Researcher: The target is the late competence development protein ComFB from Marinobacter, and the binder is an 80-residue minibinder.

Target sequence: MVKGKRHNHWRHKVMSFRDAIDNFYERLVLDAIQATRVEGDTADFLTDVMCVALNRLPSRYYRHSIDMMFYLADEELKDMKEKSLAAVKAARDFVREHQRE

Starting binder: PSRAERIRTHRREVRELIARADRLIEKYRNSDPDEAAYARRVRDKLRQLLRNPHNDATIDSFEHFRPDILRYIRDAEAAQ

Computed backbone of the complex, before any changes:
């Protein structure tokens, strides 16, 4: 409902301020996972890969994605993408070696 | 495409986005000043992109955020 904000549920939404921020590395890791996806990748496997990759990366929190455009130098974005791809590749190897079949 | 064509396409798209952001500023100026202020920040950043020298790095950075800019503008245009 477009007008859902007019119901008492908006007190709930305001109190859910942690939903108002995201970690930019989650977006970069998802991009890297998609870029390295192969036939046979299951949702469970990729979820484990995402967890492992994110735990090996720092956090970078933001409220609106375009704010990152204001704050990131072009070289910084390139570096974050490279680190995310490397973390995903390492995470895929780690999860595969420890995955129960 | 050539670098010159890449620059022309980039500049054309950025000018179009600036025009849309200008309309958002007017849409919200009286009804939601915080939203109008955010639209102004987006518009000002887009104007800065037109003023700066164009190179592959600046265009690549814009293209990374292009989907987010479009989503913001479309959502703000649709909101009541």
């Amino acid at each position: 409902m477009v007008k859902g904000k007019r119901h008492n549920h908006w007190r709930h939404k305001v109190m859910s301020f942690r939903d108002a921020i995201d970690n930019f590395y989650e977006r970069l890791v998802l991009d890297a996972i998609q870029a390295t996806r192969v036939e046979g990748d299951t949702a469970d496997f990729l979820t484990d890969v995402m967890c492992v990759a994110l735990n090996r990366l720092p956090s970078r929190y933001y409220r609106h994605s375009i704010d990152m455009m204001f704050y990131l130098a072009d070289e910084e974005l390139k570096d974050m993408k490279e680190k995310s791809l490397a973390a995903v590749k390492a995470a895929r190897d780690f999860v595969r070696e420890h995955q129960r079949e | 495409p050539s670098r010159a064509e890449r620059i022309r396409t980039h500049r054309r798209e950025v000018r179009e986005l600036i025009a849309r952001a200008d309309r958002l500023i007017e849409k919200y100026r009286n009804s939601d000043p915080d939203e109008a202020a955010y639209a102004r920040r987006v518009r000002d950043k887009l104007r800065q992109l037109l003023r700066n020298p164009h190179n592959d790095a600046t265009i690549d950075s814009f293209e990374h955020f292009r989907p987010d800019i479009l989503r913001y503008i479309r959502d703000a245009e649709a909101a009541q």

What is the site like?

Modeller: It is mostly helical. The target offers hydrophobic side chains, including Phe24, Leu28, Ile66, Met68, Met69, Phe70 and Leu77, alongside charged ones such as Arg27 and Asp74. All structures and outcomes here are computed predictions, with no binding measurements behind them.

Researcher: What does H64N do in the binder's third helix?

Modeller: Predicted binding is essentially unchanged. Neither version has a reliable placement on the target, so there are no contacts to compare. The starting design remains the template, the best design so far, on which each variant is built.

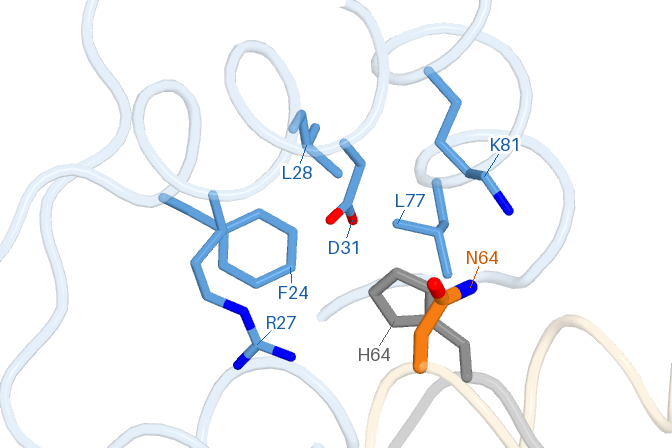
H64N, with the old side chain in gray, the new one in orange and target residues, including Phe24, Arg27 and Leu77, in blue. Throughout, dashed lines are the polar contacts of just the one model drawn; the text follows the consensus of the predictions, so the two can differ.

Researcher: And P53S, in a binder loop?

Modeller: This variant is predicted to bind better and becomes the template. The binder now takes a defined position, yet Ser53 makes no consistent contact with the target. Replacing a rigid proline may let the loop adjust, but the contacts do not explain the gain.

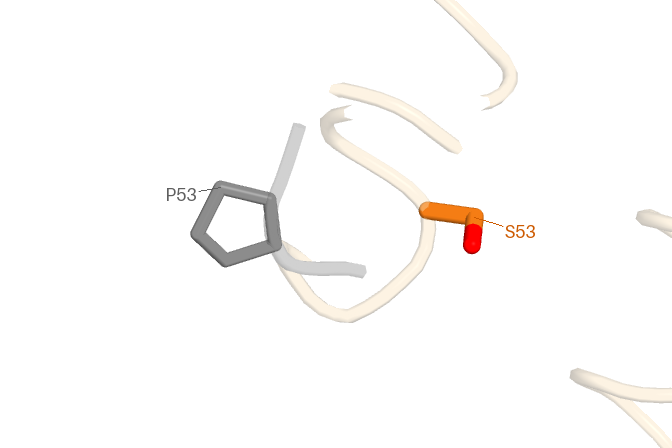
P53S, with the old binder laid onto the new pose and no target residue near enough to draw.

Researcher: What about H64F with F65W in the third helix?

Modeller: A large predicted gain, and both carry forward. Like the histidine, Phe64 rests against target Phe24, Leu77 and Lys81 and hydrogen-bonds through its backbone to Arg27, but it adds packing against Arg27 and Leu28. Trp65 keeps the old contacts with target Phe24, Met68 and Met69 and also reaches Leu72 and Leu77. Binder Lys45 loses touch with target Phe70. The larger rings probably fill this hydrophobic surface more fully, though this variant cannot separate their contributions.

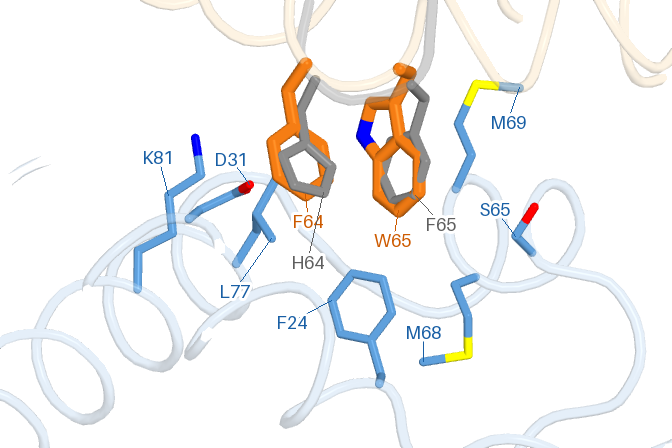
H64F and F65W with target residues including Phe24, Met68, Met69 and Leu77.

Researcher: How does I69M fare, further along that helix?

Modeller: It makes no appreciable difference to predicted binding, so the template keeps Ile69. Either side chain lies against target Met69, suggesting that both supply the hydrophobic contact. Binder Asp68 loses its contact with target Ile66 at no evident cost.

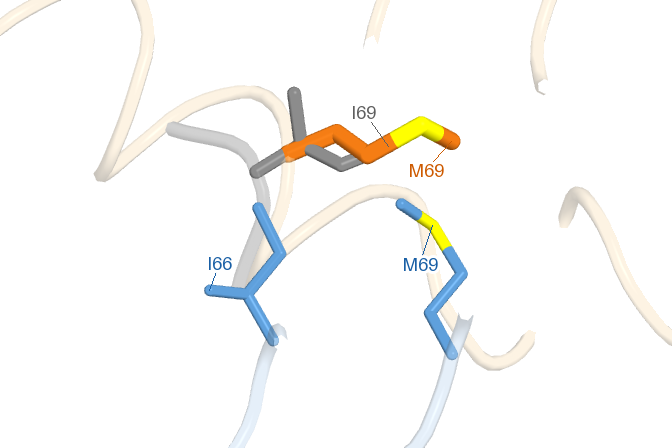
I69M with target Ile66 and Met69.

Researcher: Suppose R41I and K45V in the second helix come with F64L and D68Q in the third?

Modeller: The variant is predicted to bind far worse and is set aside. In the template, binder Arg41 touches target Phe70, Lys45 touches target Met69, Phe64 covers the patch around target Phe24, and Asp68 forms a salt bridge with target Arg27 and a hydrogen bond with Ser65. The variant has no dependable placement at all, and the blame cannot be assigned to one substitution.

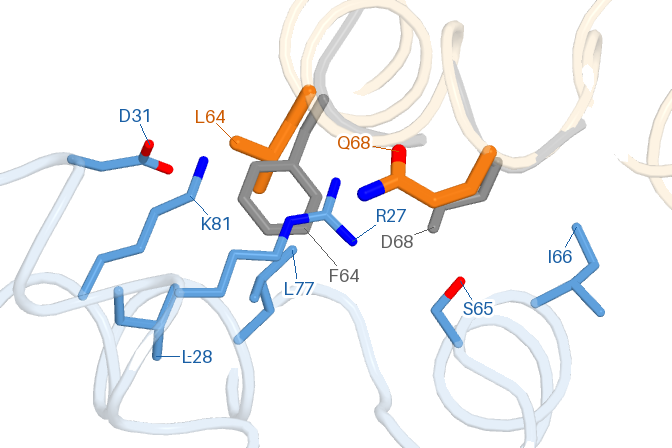
F64L and D68Q laid onto the earlier design's pose, with target residues including Arg27, Ser65 and Leu77.

Researcher: What happens with L49K in the second helix?

Modeller: It is predicted to bind better, and Lys49 joins the template. The leucine has no stable contact, whereas the lysine lies against target Met69 and forms a salt bridge with Asp74. Its long carbon chain and charged tip seem suited to a methionine beside an acid. Binder Lys45 also regains target Phe70, while Trp65 loses target Leu72.

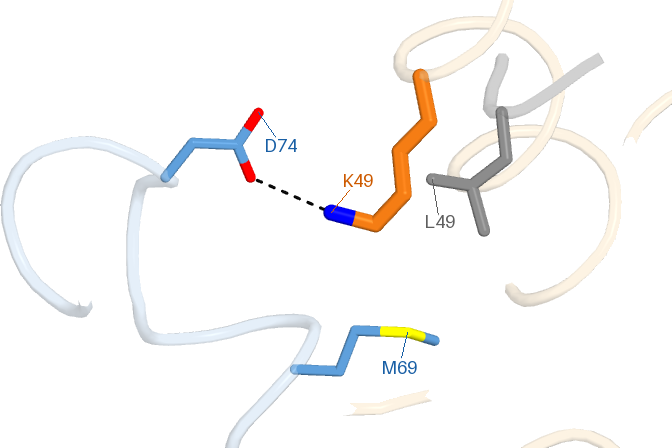
L49K with target Met69 and Asp74.

Researcher: And R8A in the first helix?

Modeller: The prediction stays about level, and the template stands. Neither arginine nor alanine engages the target, which probably explains the indifference.

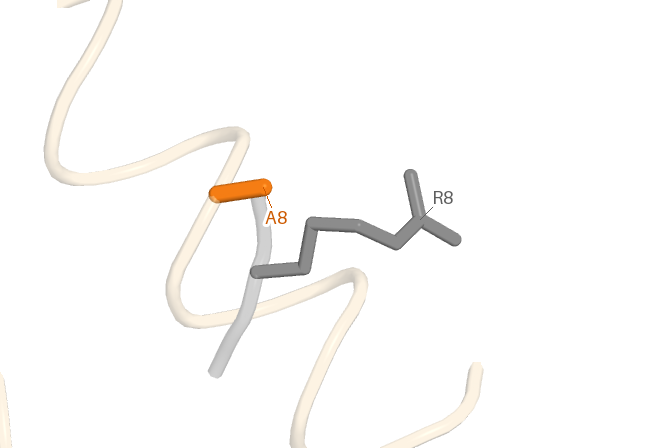
R8A, with no target residue near enough to draw.

Researcher: What do K45G and K49I do together in the second helix?

Modeller: They bring a large predicted loss, so both lysines stay. Lys45 lies against target Met69 and Phe70, but glycine only grazes Phe70. Ile49 keeps neither the Met69 contact nor the Asp74 salt bridge. Binder Tyr38 and Tyr72 also lose target Phe70 and Ile66, respectively. Glycine may weaken the helix too, though these effects are not separated.

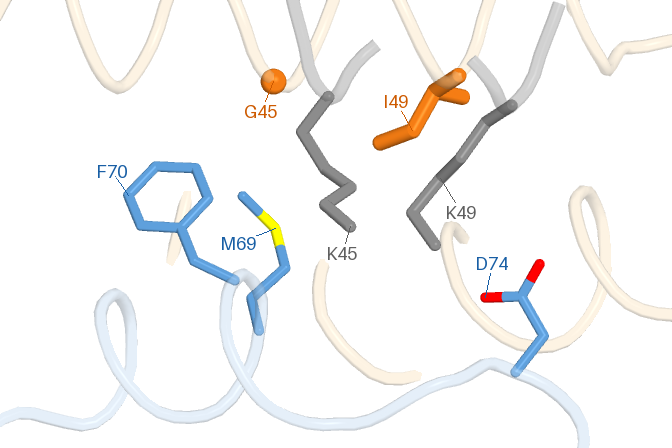
K45G and K49I with target Met69, Phe70 and Asp74.

Researcher: How about F64M?

Modeller: Methionine is predicted to bind worse, and Phe64 stays. Contacts with target Phe24, Arg27 and Leu77 survive, as does the backbone hydrogen bond, but those with Leu28 and Lys81 disappear. A narrow, flexible chain apparently covers this patch less well than a flat ring.

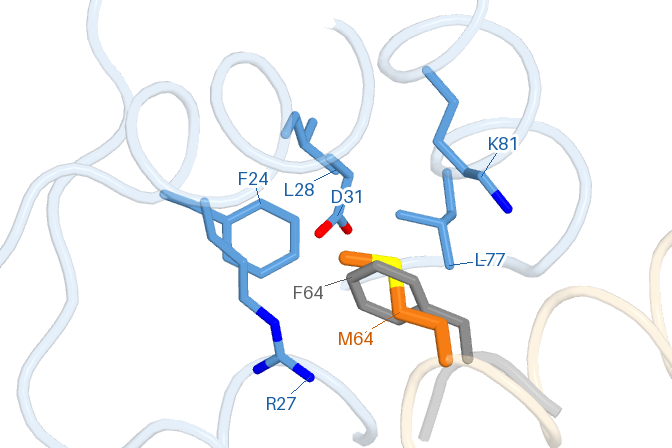
F64M with target residues including Phe24, Leu28 and Lys81.

Researcher: What comes of V42I in the second helix?

Modeller: Predicted binding holds about steady, so Val42 remains. Isoleucine keeps the contact with target Phe70 and adds Ile66, but binder Tyr38 loses that same residue. The exchange may simply cancel out.

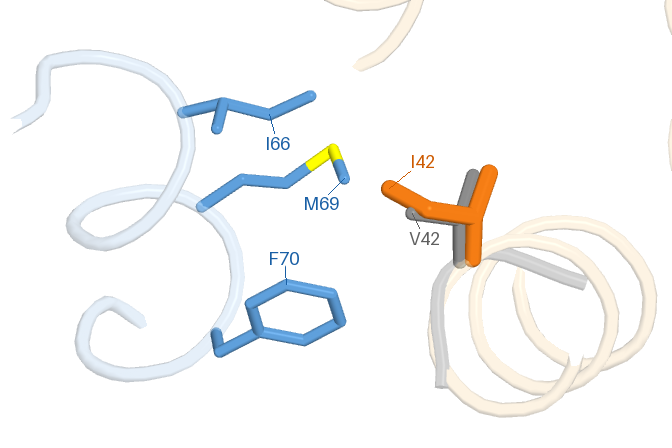
V42I with target Ile66, Met69 and Phe70.

Researcher: And Y38F, K45L, T58Q and F64Y, across the second and third helices?

Modeller: That combination is predicted to bind much worse and is not kept. Phe38 lacks the hydroxyl for hydrogen bonding to target Asp67 and also loses Phe70. Gln58 gives up the threonine's hydrogen bond to target Asp74. Tyr64 hydrogen-bonds to target Arg27 but loses Leu28, while Leu45 preserves the lysine's packing. A new salt bridge from binder Arg41 to target Asp67 evidently does not compensate. The missing hydrogen bonds are plausible causes, but neither is isolated.

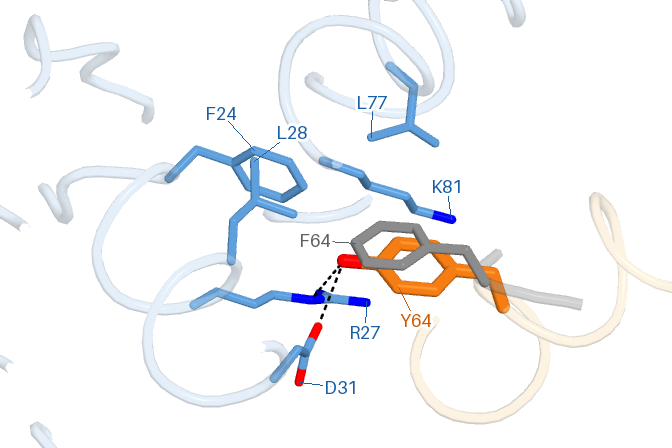
F64Y with target residues including Phe24, Arg27 and Leu28.

Researcher: What about K45R, K49P, W65Y and I69V in the same helices?

Modeller: The predicted loss is large, leaving the template unchanged. Pro49 loses target Met69 and Asp74, and proline may distort the helix. Tyr65 loses target Phe24, though it hydrogen-bonds to the backbone of Met68. Arg45 adds a salt bridge to target Asp74 and a hydrogen bond to the Met69 backbone, and Val69 adds target Ile66. Several new contacts can thus accompany a poorer prediction.

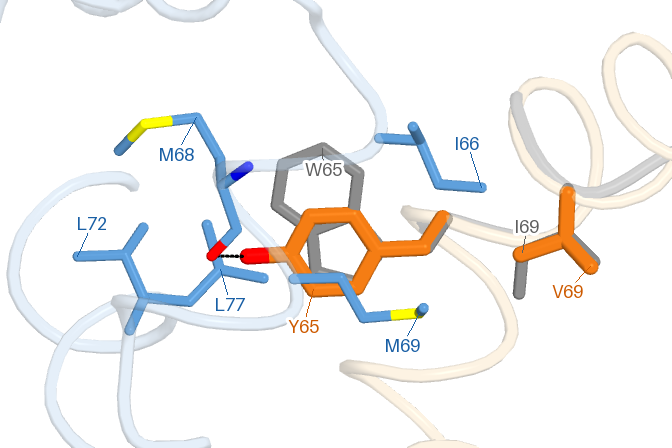
W65Y and I69V, with the old binder laid onto the new pose and target residues including Ile66, Met68 and Met69.

Researcher: How does K49H compare?

Modeller: It is predicted to bind worse, so Lys49 is retained. Histidine holds neither target Met69 nor Asp74, and binder Thr58 and Ser61 each lose a contact with Asp74, although Trp65 regains target Leu72. Shorter and mostly uncharged, histidine probably cannot replace lysine's reach and charge.

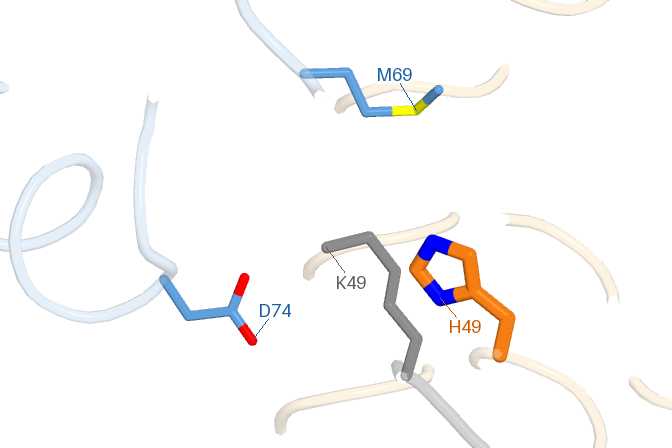
K49H with target Met69 and Asp74.

Researcher: What about A21S in the first helix, with R71A, D75A and A76Q in the third?

Modeller: Together they give a predicted gain, and all four enter the template. None of these positions has a lasting target contact before or after, so the contacts leave the gain unexplained.

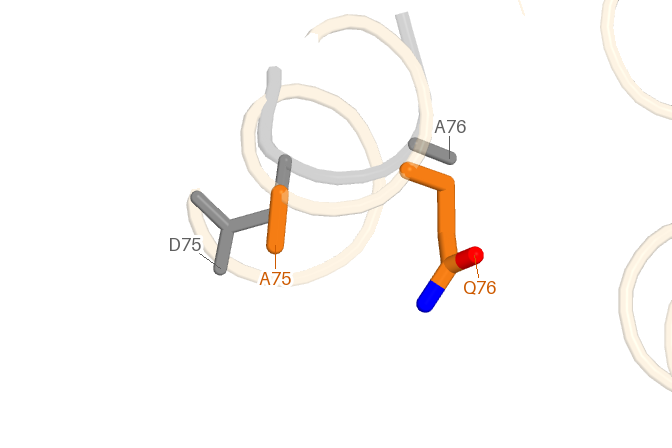
D75A and A76Q, with no target residue near enough to draw.

Researcher: What does W65Y do alone?

Modeller: Tyrosine is predicted to bind worse, and Trp65 stays. In this template, tryptophan touches target Phe24, Ser65, Met68, Met69 and Leu77. Tyrosine keeps only the last three, suggesting that one ring cannot span the patch.

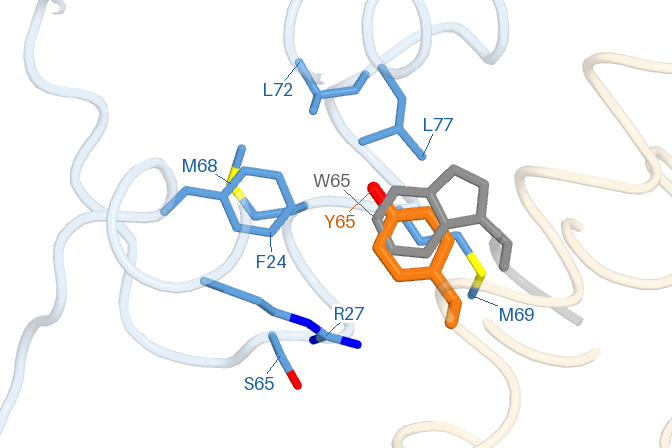
W65Y with target residues including Phe24, Ser65, Met68 and Leu77.

Researcher: And W65F with D22E in the first helix?

Modeller: A predicted loss, so neither is kept. Binder position 22 makes no sustained contact either way. Phe65 holds target Phe24, Met68 and Met69 but loses Ser65 and Leu77, while binder Ala57 picks up target Asp74. This fits a preference for tryptophan's broader surface, although D22E could contribute.

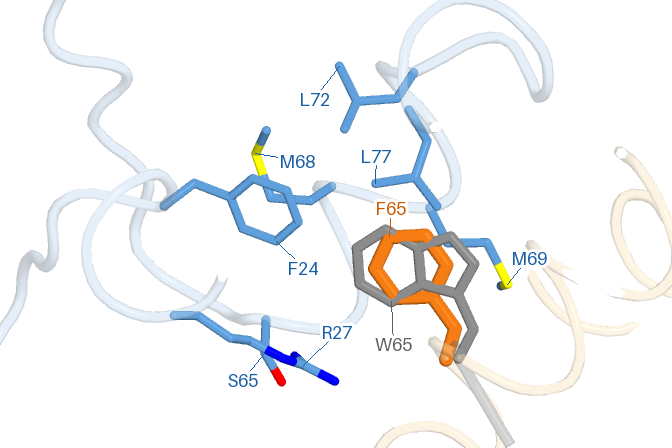
W65F with target residues including Phe24, Ser65, Met69 and Leu77.

Researcher: What is the effect of S61K in the third helix?

Modeller: The variant is predicted to bind far worse, and Ser61 remains. Serine sits against target Asp74 and hydrogen-bonds to it. Lys61 makes a salt bridge there instead, but binder Lys49 loses both its own bridge and target Met69, and binder Thr58 loses its hydrogen bond. The long side chain seems to displace Asp74's other partners, outweighing new contacts from binder Asp68 and Ile69 to target Ile66.

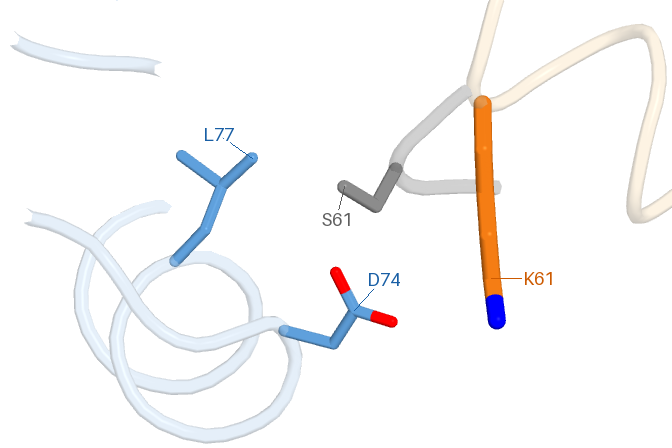
S61K with target Asp74 and Leu77.

Researcher: Which design comes out best overall?

Modeller: The one carrying A21S, L49K, P53S, H64F, F65W, R71A, D75A and A76Q. It is predicted to bind far better than the start, with a confidently modelled interface.

Final binder: PSRAERIRTHRREVRELIARSDRLIEKYRNSDPDEAAYARRVRDKLRQKLRNSHNDATIDSFEFWRPDILAYIRAQEAAQ

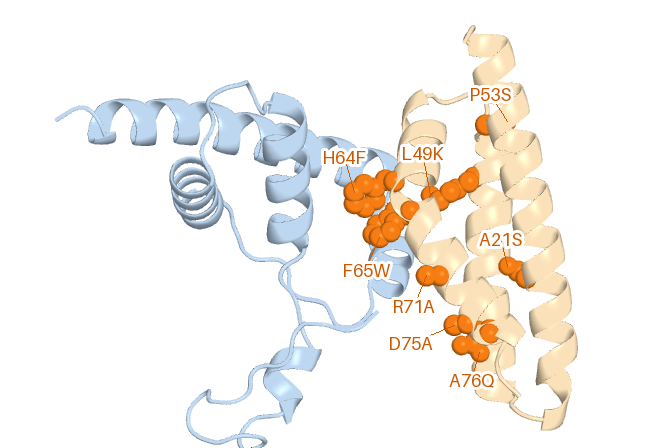
The final complex, with the target pale blue, the binder pale orange and side chains that differ from the start as orange spheres.

Researcher: What does this target want from a binder?

Modeller: The predictions favor a broad aromatic pair on the third helix: Phe64 against target Phe24, Leu28 and Leu77, and Trp65 spanning Phe24, Met68, Met69 and Leu77. Around target Asp74, they favor a long, positive Lys49 with small hydrogen-bonding partners, Thr58 and Ser61.

In supporting roles, binder Asp68 pairs with target Arg27, and binder Tyr38 hydrogen-bonds to target Asp67. Binder Arg41, Val42, Lys45, Ile69 and Tyr72 cover target Ile66, Met69 and Phe70, with similar hydrophobic side chains tolerated at binder positions 42 and 69.

The predictions argue against methionine at binder position 64, a single ring at 65, losing the lysine at 49 or adding one at 61. Glycine and proline in the second helix also look risky, though they appear only alongside other substitutions.